# Variants of a nanobody designed against ThiS

The nanobody covered a β-strand surface and adjoining loops of the bacterial sulfur carrier protein ThiS, where valine and isoleucine side chains lay alongside glutamates and an arginine.

Target sequence: MIVRMGKQSWEFSERMQVRELLRRLNVLPNMVVVVRNGETVTEDEWLEPTDEVEVIRVISGGGGVME

Starting nanobody: QVQLVESGGGLVQPGGSLRLSCVASGFTDGPNSVTTMGWFRQAPGKEREGLSRILSINPDFTSYSDSVKGRFTISRDNAKNTVYLQMNSLKPEDTAVYYCARSRWFTKEAEEYKYWGQGTQVTVSS

Predicted starting complex, target first:
Amino acid sequence: MIVRMGKQSWEFSERMQVRELLRRLNVLPNMVVVVRNGETVTEDEWLEPTDEVEVIRVISGGGGVME
Amino acid sequence: QVQLVESGGGLVQPGGSLRLSCVASGFTDGPNSVTTMGWFRQAPGKEREGLSRILSINPDFTSYSDSVKGRFTISRDNAKNTVYLQMNSLKPEDTAVYYCARSRWFTKEAEEYKYWGQGTQVTVSS
Repeated sequence: MIVRMGKQSWEFSERMQVRELLRRLNVLPNMVVVVRNGETVTEDEWLEPTDEVEVIRVISGGGGVME
Repeated sequence: QVQLVESGGGLVQPGGSLRLSCVASGFTDGPNSVTTMGWFRQAPGKEREGLSRILSINPDFTSYSDSVKGRFTISRDNAKNTVYLQMNSLKPEDTAVYYCARSRWFTKEAEEYKYWGQGTQVTVSS
């Protein structure tokens, strides 16, 4: 799977749950929105090797994602 | 069939304000669909400049370029499939054609936006 977060990207050849991806990226689940193939997904959903995934950091308190 | 249409451009004096609208039609979004809408501009002889972007699922997920931060505000009305750009404290250097665009990715890079409107002219001049 191709995973993007800001300017960073990764490729994983294995199937994993969203929570496992976030653990590998060292990201807290409540600090991000995870998007799989253009739709939101939750921590216990599965990501497949063919998926396109974006992890979008959320700024607490109503701000947007800044780069 | 998919279409983005900008409106609200025109002639304004320095220090004035304009509100641009971008109406999206023909897109088949569901309640969990995530897209990014962005505003760009291009003045004659210059490269296209990214100004602002907003996520479809949460209007608080916005970002701005340094050139417009504090003066411009992006917003979205999902019920109307419309994105707005409120432009305050306008300067002559804001004169350009303004475009809205749509991407799957939350990105500032113009090349990652697949769908583009036709543009609306904004002229800031005395």

All structures and outcomes described here came from computation, and none was measured in the laboratory. Residues are numbered sequentially along each chain, without an antibody numbering scheme. Each round mutated the running best, initially the starting nanobody, and was compared with it.

## Round 1: Ser33→His + Arg53→Val

In the binder, Ser33 of CDR1 grazed target Gly38 and Glu39, while Arg53 of CDR2 formed a salt bridge with target Glu67. Predicted binding was reduced by the pair of mutations, and both were dropped. The variant could not be placed reliably on ThiS. Losing the charge pair may have contributed, but the two effects were not separated.

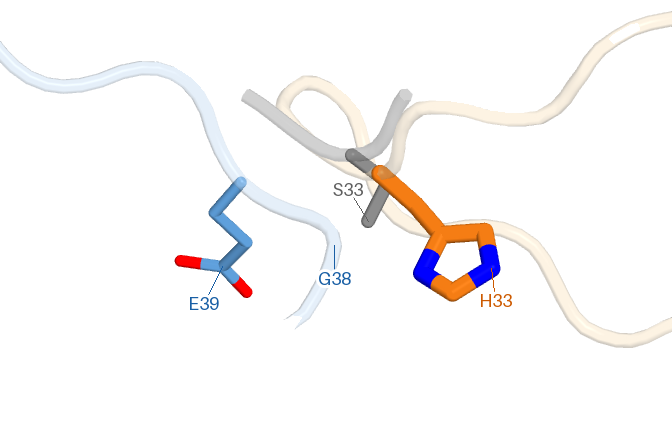
Ser33→His beside target Gly38 and Glu39, with the old side chain in gray, the new one in orange and target residues in blue. Each close-up shows one of several predicted models, with close polar atoms joined by dashes; the text goes by what most predictions agree on, which may be fewer bonds.

## Round 2: Phe106→Ile

Phe106 in CDR3 hydrogen-bonded through its backbone to target Glu54. With isoleucine, predicted affinity fell, so the start remained the running best. The variant's binding geometry was uncertain. Because isoleucine has the same backbone groups, the result suggested that side-chain shape also mattered here.

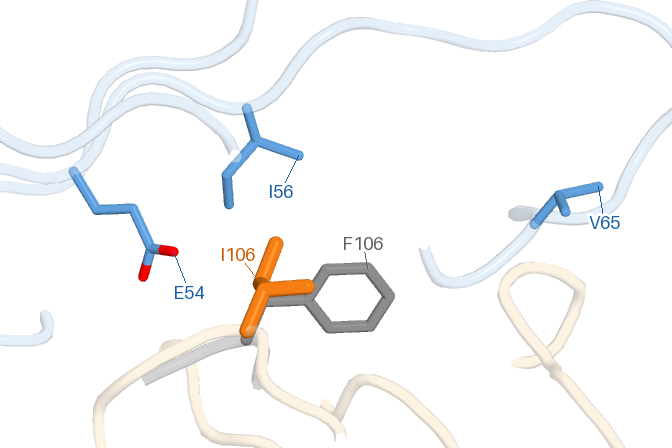
Phe106→Ile with target Glu54, Ile56 and Val65.

## Round 3: Phe61→Tyr

Phe61 in CDR2 rested against target Val58. Tyrosine was predicted to stabilize the complex and was carried forward. Its ring kept that contact and also reached target Val65. Tyrosine probably suited this site because it preserved the aromatic surface facing the valines while adding a hydroxyl capable of hydrogen bonding.

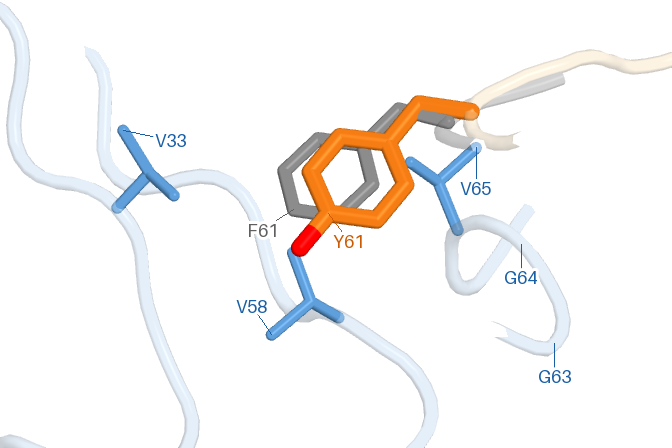
Phe61→Tyr with target Val33, Val58, Gly63, Gly64 and Val65.

## Round 4: Tyr61→Leu + Phe106→Thr

Binder Tyr61 lay against target Val58 and Val65, and binder Phe106 now touched the latter as well as bonding to target Glu54. Predicted affinity fell when both were replaced, and the running best stood.

Leu61 only brushed target Gly63 and Gly64. Thr106 kept the backbone bond and added another hydrogen bond to target Glu54. Elsewhere, binder Arg104 met target Gly38, and binder Lys108 paired with target Glu67. These gains apparently did not offset the lost aromatic packing, although neither mutation could be blamed alone.

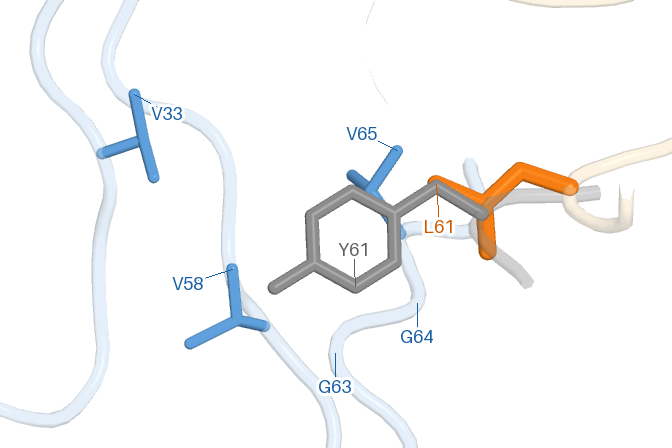
Tyr61→Leu with target Val33, Val58, Gly63, Gly64 and Val65.

## Round 5: Arg104→His + Trp105→Tyr

In CDR3, Arg104 contacted target Asn37 and formed a salt bridge with target Glu52, while Trp105 lay across target Arg4, Glu52 and Glu54. The double mutation was predicted to destabilize the complex severely and was discarded. No dependable bound structure emerged. A shorter, mostly neutral histidine and a smaller aromatic ring could each have weakened this patch.

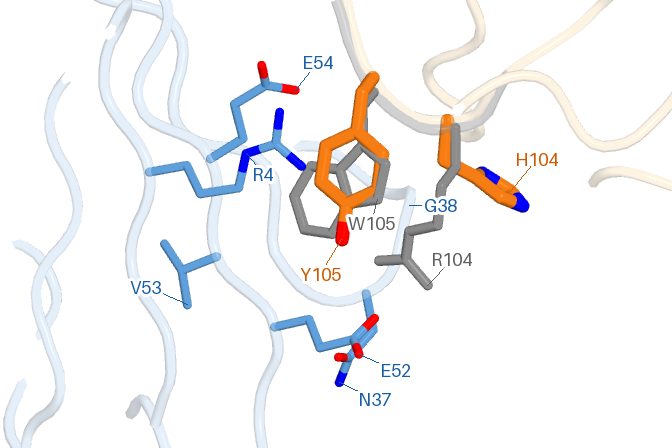
Arg104→His + Trp105→Tyr, overlaid on the earlier design's pose, near target Arg4, Asn37, Glu52 and Glu54.

## Round 6: Trp105→Lys

Binder Trp105, which covered target Arg4, Glu52 and Glu54, was next mutated alone. Predicted binding was greatly reduced, and tryptophan stayed. The lysine variant had no reliable orientation on the target. Although a positive charge might seem suited to the glutamates, a flexible chain probably could not replace the broad indole ring.

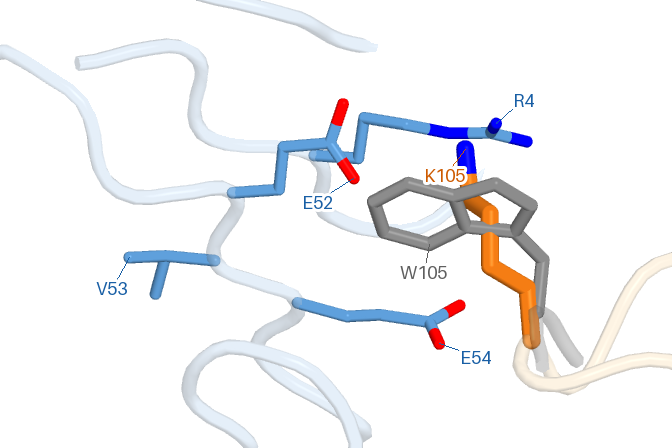
Trp105→Lys, overlaid on the earlier design's pose, with target Arg4, Glu52, Val53 and Glu54.

## Round 7: Phe106→Trp

Binder Phe106 touched target Val65 and made its backbone bond to target Glu54. Predicted affinity rose with tryptophan, giving a new running best. Trp106 retained the bond without steady packing against the valine, and binder Asn32 gained a hydrogen bond to target Thr40. The larger ring may have adjusted how the loops sat, but its own contacts did not explain the gain.

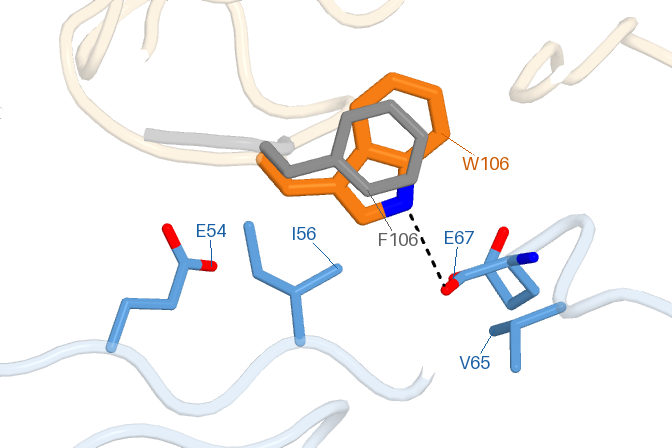
Phe106→Trp with target Glu54, Ile56, Val65 and Glu67.

## Round 8: Trp105→Leu

Binder Trp105 now contacted target Val53 in addition to Arg4, Glu52 and Glu54. Leucine caused a steep fall in predicted affinity and was not kept. The modelled complex was too uncertain for contacts to be assigned. Hydrophobicity alone seemed insufficient at this position, where a wide, flat ring could span several target side chains.

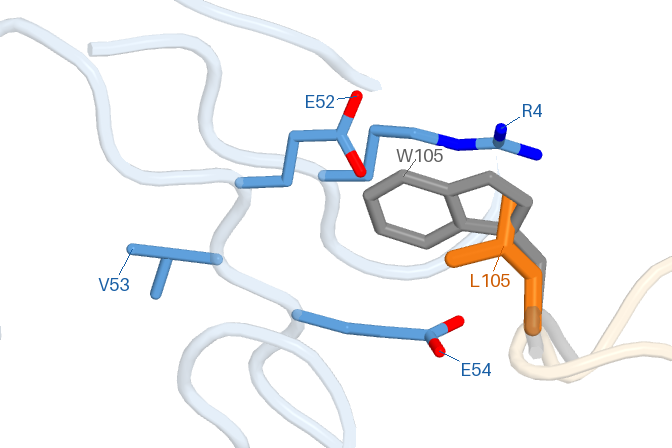
Trp105→Leu, overlaid on the earlier design's pose, with target Arg4, Glu52, Val53 and Glu54.

## Round 9: Asn58→Phe

Asn58 in CDR2 had no persistent contact with ThiS. Predicted binding was improved by phenylalanine, which joined the running best. The ring settled against target Val33 and Val58, while binder Ile57 lost its contact with target Val33. Covering these valines with a nonpolar side chain probably outweighed that loss.

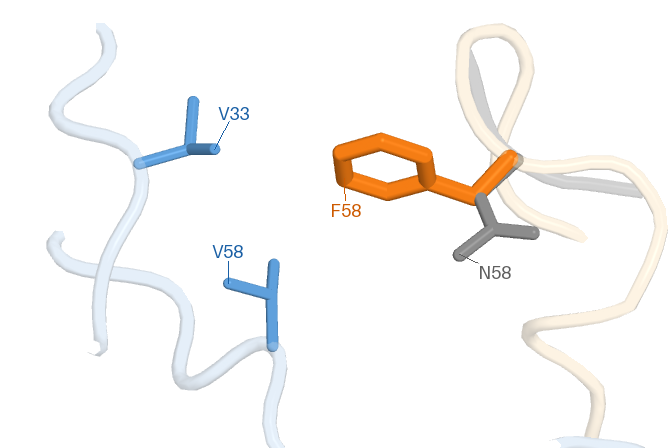
Asn58→Phe with target Val33 and Val58.

## Round 10: Glu112→Phe

Glu112 in CDR3 formed a salt bridge with target Arg4. Phenylalanine was predicted to destabilize the complex strongly, so glutamate was retained. The ring made only glancing contact with the arginine. Binder Lys108 also came near the like-charged target Lys7, and binder Asn32 lost its added bond to target Thr40. Removal of a negative charge facing this basic part of ThiS was the likely cause.

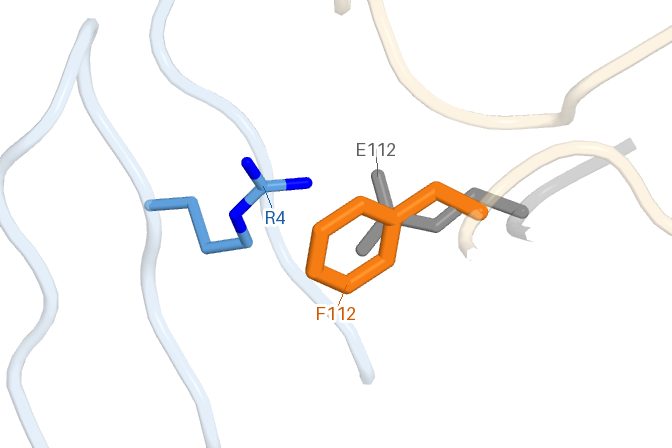
Glu112→Phe with target Arg4.

## Round 11: Trp105→Arg

The indole of binder Trp105 still spanned target Arg4, Glu52, Val53 and Glu54. Predicted affinity fell sharply with arginine, leaving the running best unchanged. No trustworthy arrangement of the partners was obtained. As with lysine, possible attraction to the glutamates apparently could not replace ring packing, and target Arg4 may have repelled the new charge.

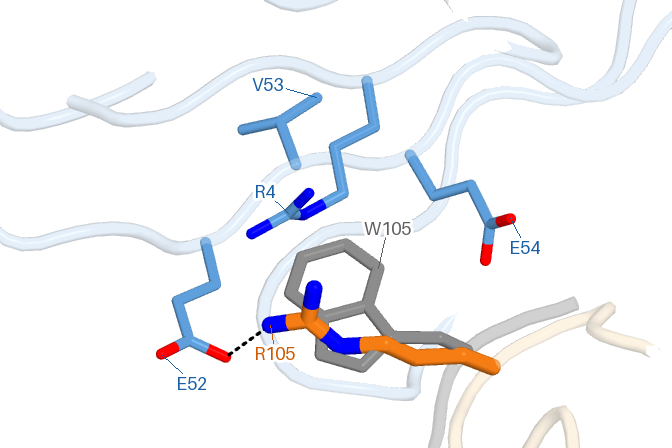
Trp105→Arg with target Arg4, Glu52, Val53 and Glu54.

## Round 12: Thr35→Tyr + Phe58→Met

Thr35 in CDR1 made no lasting target contact, whereas Phe58 in CDR2 touched target Val33 and Val58. Together the mutations improved predicted binding, and both were carried forward. Tyr35 likewise had no steady partner, and Met58 kept only target Val58. The contacts did not account for the gain, which could have come from a better fit of flexible methionine, an indirect effect of tyrosine, or both.

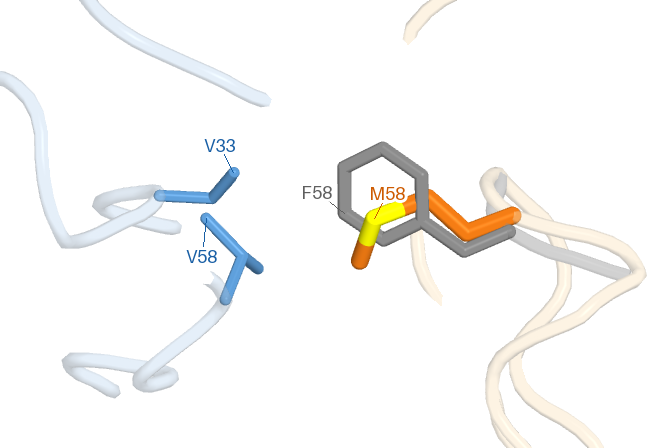
Phe58→Met with target Val33 and Val58.

## Round 13: Trp105→Leu

In the updated running best, Trp105 rested on target Arg4, Glu52 and Glu54. Predicted binding was again much reduced by leucine, which was rejected. This time contacts could be assigned, and Leu105 reached only target Glu54. Binder Arg104 gained a hydrogen bond to the backbone of target Asn37 and contact with target Gly38. Leucine's smaller footprint supported the inference that the indole's breadth mattered.

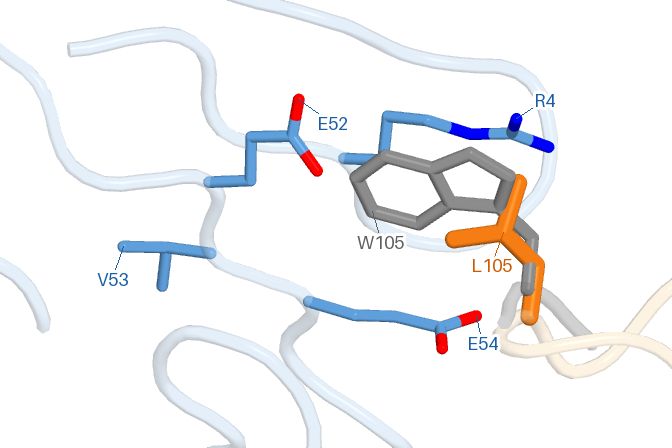
Trp105→Leu with target Arg4, Glu52, Val53 and Glu54.

## Round 14: Asn32→Pro

Asn32 in CDR1 held target Thr40 through a backbone-to-backbone hydrogen bond and a further hydrogen bond. Proline lowered predicted affinity and was set aside. It merely skimmed target Gly38 and Glu39, although binder Val34 gained packing against that glycine. Proline has neither a backbone NH nor a polar side chain, which plausibly explained the lost bonds.

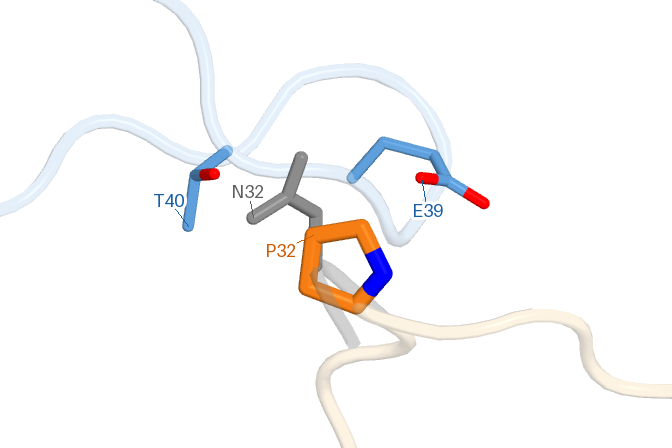
Asn32→Pro with target Glu39 and Thr40.

## Round 15: Trp106→Tyr

Binder Trp106 engaged target Glu54 through its backbone. A large fall in predicted affinity followed the change to tyrosine, so tryptophan remained. Tyr106 kept the bond and touched target Ile56, while binder Val34 and Ile57 gained contacts with target Glu39 and Thr40, respectively. However, binder Trp105 lost its packing against target Glu52, suggesting an unfavorable shift in how CDR3 sat.

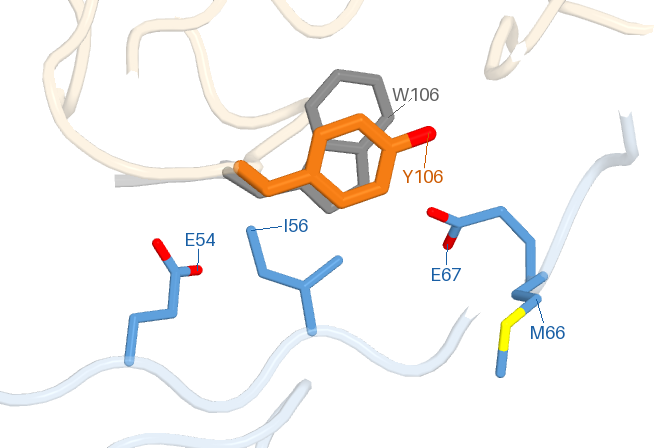
Trp106→Tyr with target Glu54, Ile56, Met66 and Glu67.

## Round 16: Trp106→Phe

Binder Trp106, with its backbone bond to target Glu54, was returned to the starting phenylalanine. The reversion was predicted to destabilize the complex and was not adopted. The bond persisted, and binder Trp105 gained contact with target Val53. The preference for tryptophan agreed with round 7, though the contacts again left it unexplained.

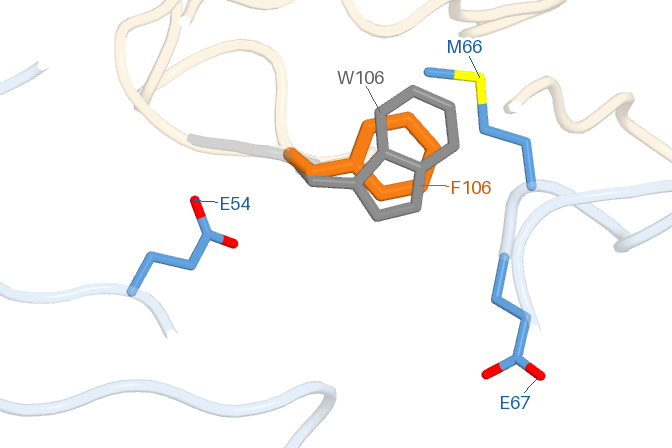
Trp106→Phe with target Glu54, Met66 and Glu67.

## The final design and what the predictions favor

The best design overall came from round 12 and carried Thr35→Tyr + Asn58→Met + Phe61→Tyr + Phe106→Trp. Its predicted binding was greatly improved over the start, and its interface was modelled with confidence.

Final nanobody: QVQLVESGGGLVQPGGSLRLSCVASGFTDGPNSVYTMGWFRQAPGKEREGLSRILSIMPDYTSYSDSVKGRFTISRDNAKNTVYLQMNSLKPEDTAVYYCARSRWWTKEAEEYKYWGQGTQVTVSS

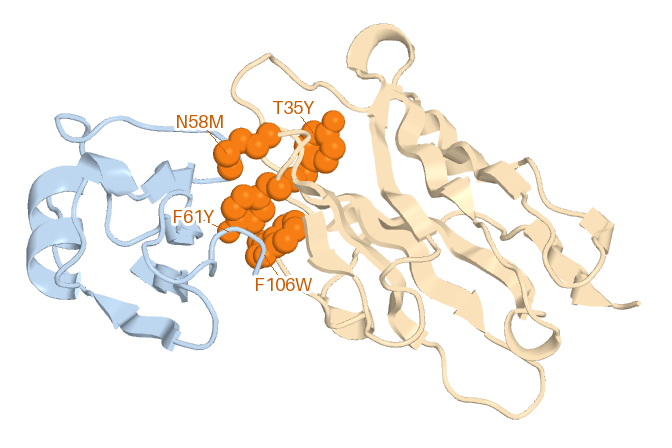
The whole final complex, with ThiS in pale blue, the nanobody in pale orange and side chains that differ from the start as orange spheres.

Against the charged strands of ThiS, the predictions favor tryptophan at binder position 105, lying over target Arg4, Glu52 and Glu54. They also favor complementary charges around it: binder Glu112 opposite target Arg4, and probably binder Arg104, never mutated alone, opposite target Glu52. At binder position 106, whose backbone bonded to target Glu54, tryptophan was the best residue tried.

Against the hydrophobic patch, they favor a nonpolar side chain such as methionine or phenylalanine at binder position 58, and tyrosine at 61. In the final model, that tyrosine contacted target Ile56, Val58 and Val65 and hydrogen-bonded to the backbones of target Arg57 and Val65. Binder Leu55 and Val34 added packing against target Ile56 and Val35, respectively, while the backbones of binder Asn32 and Val34 paired with those of target Thr40 and Gly38.

The predictions argue against leucine or a positive charge at binder position 105, smaller side chains at 106, proline at 32 and loss of the acid at 112. New contacts elsewhere did not compensate for any of these changes.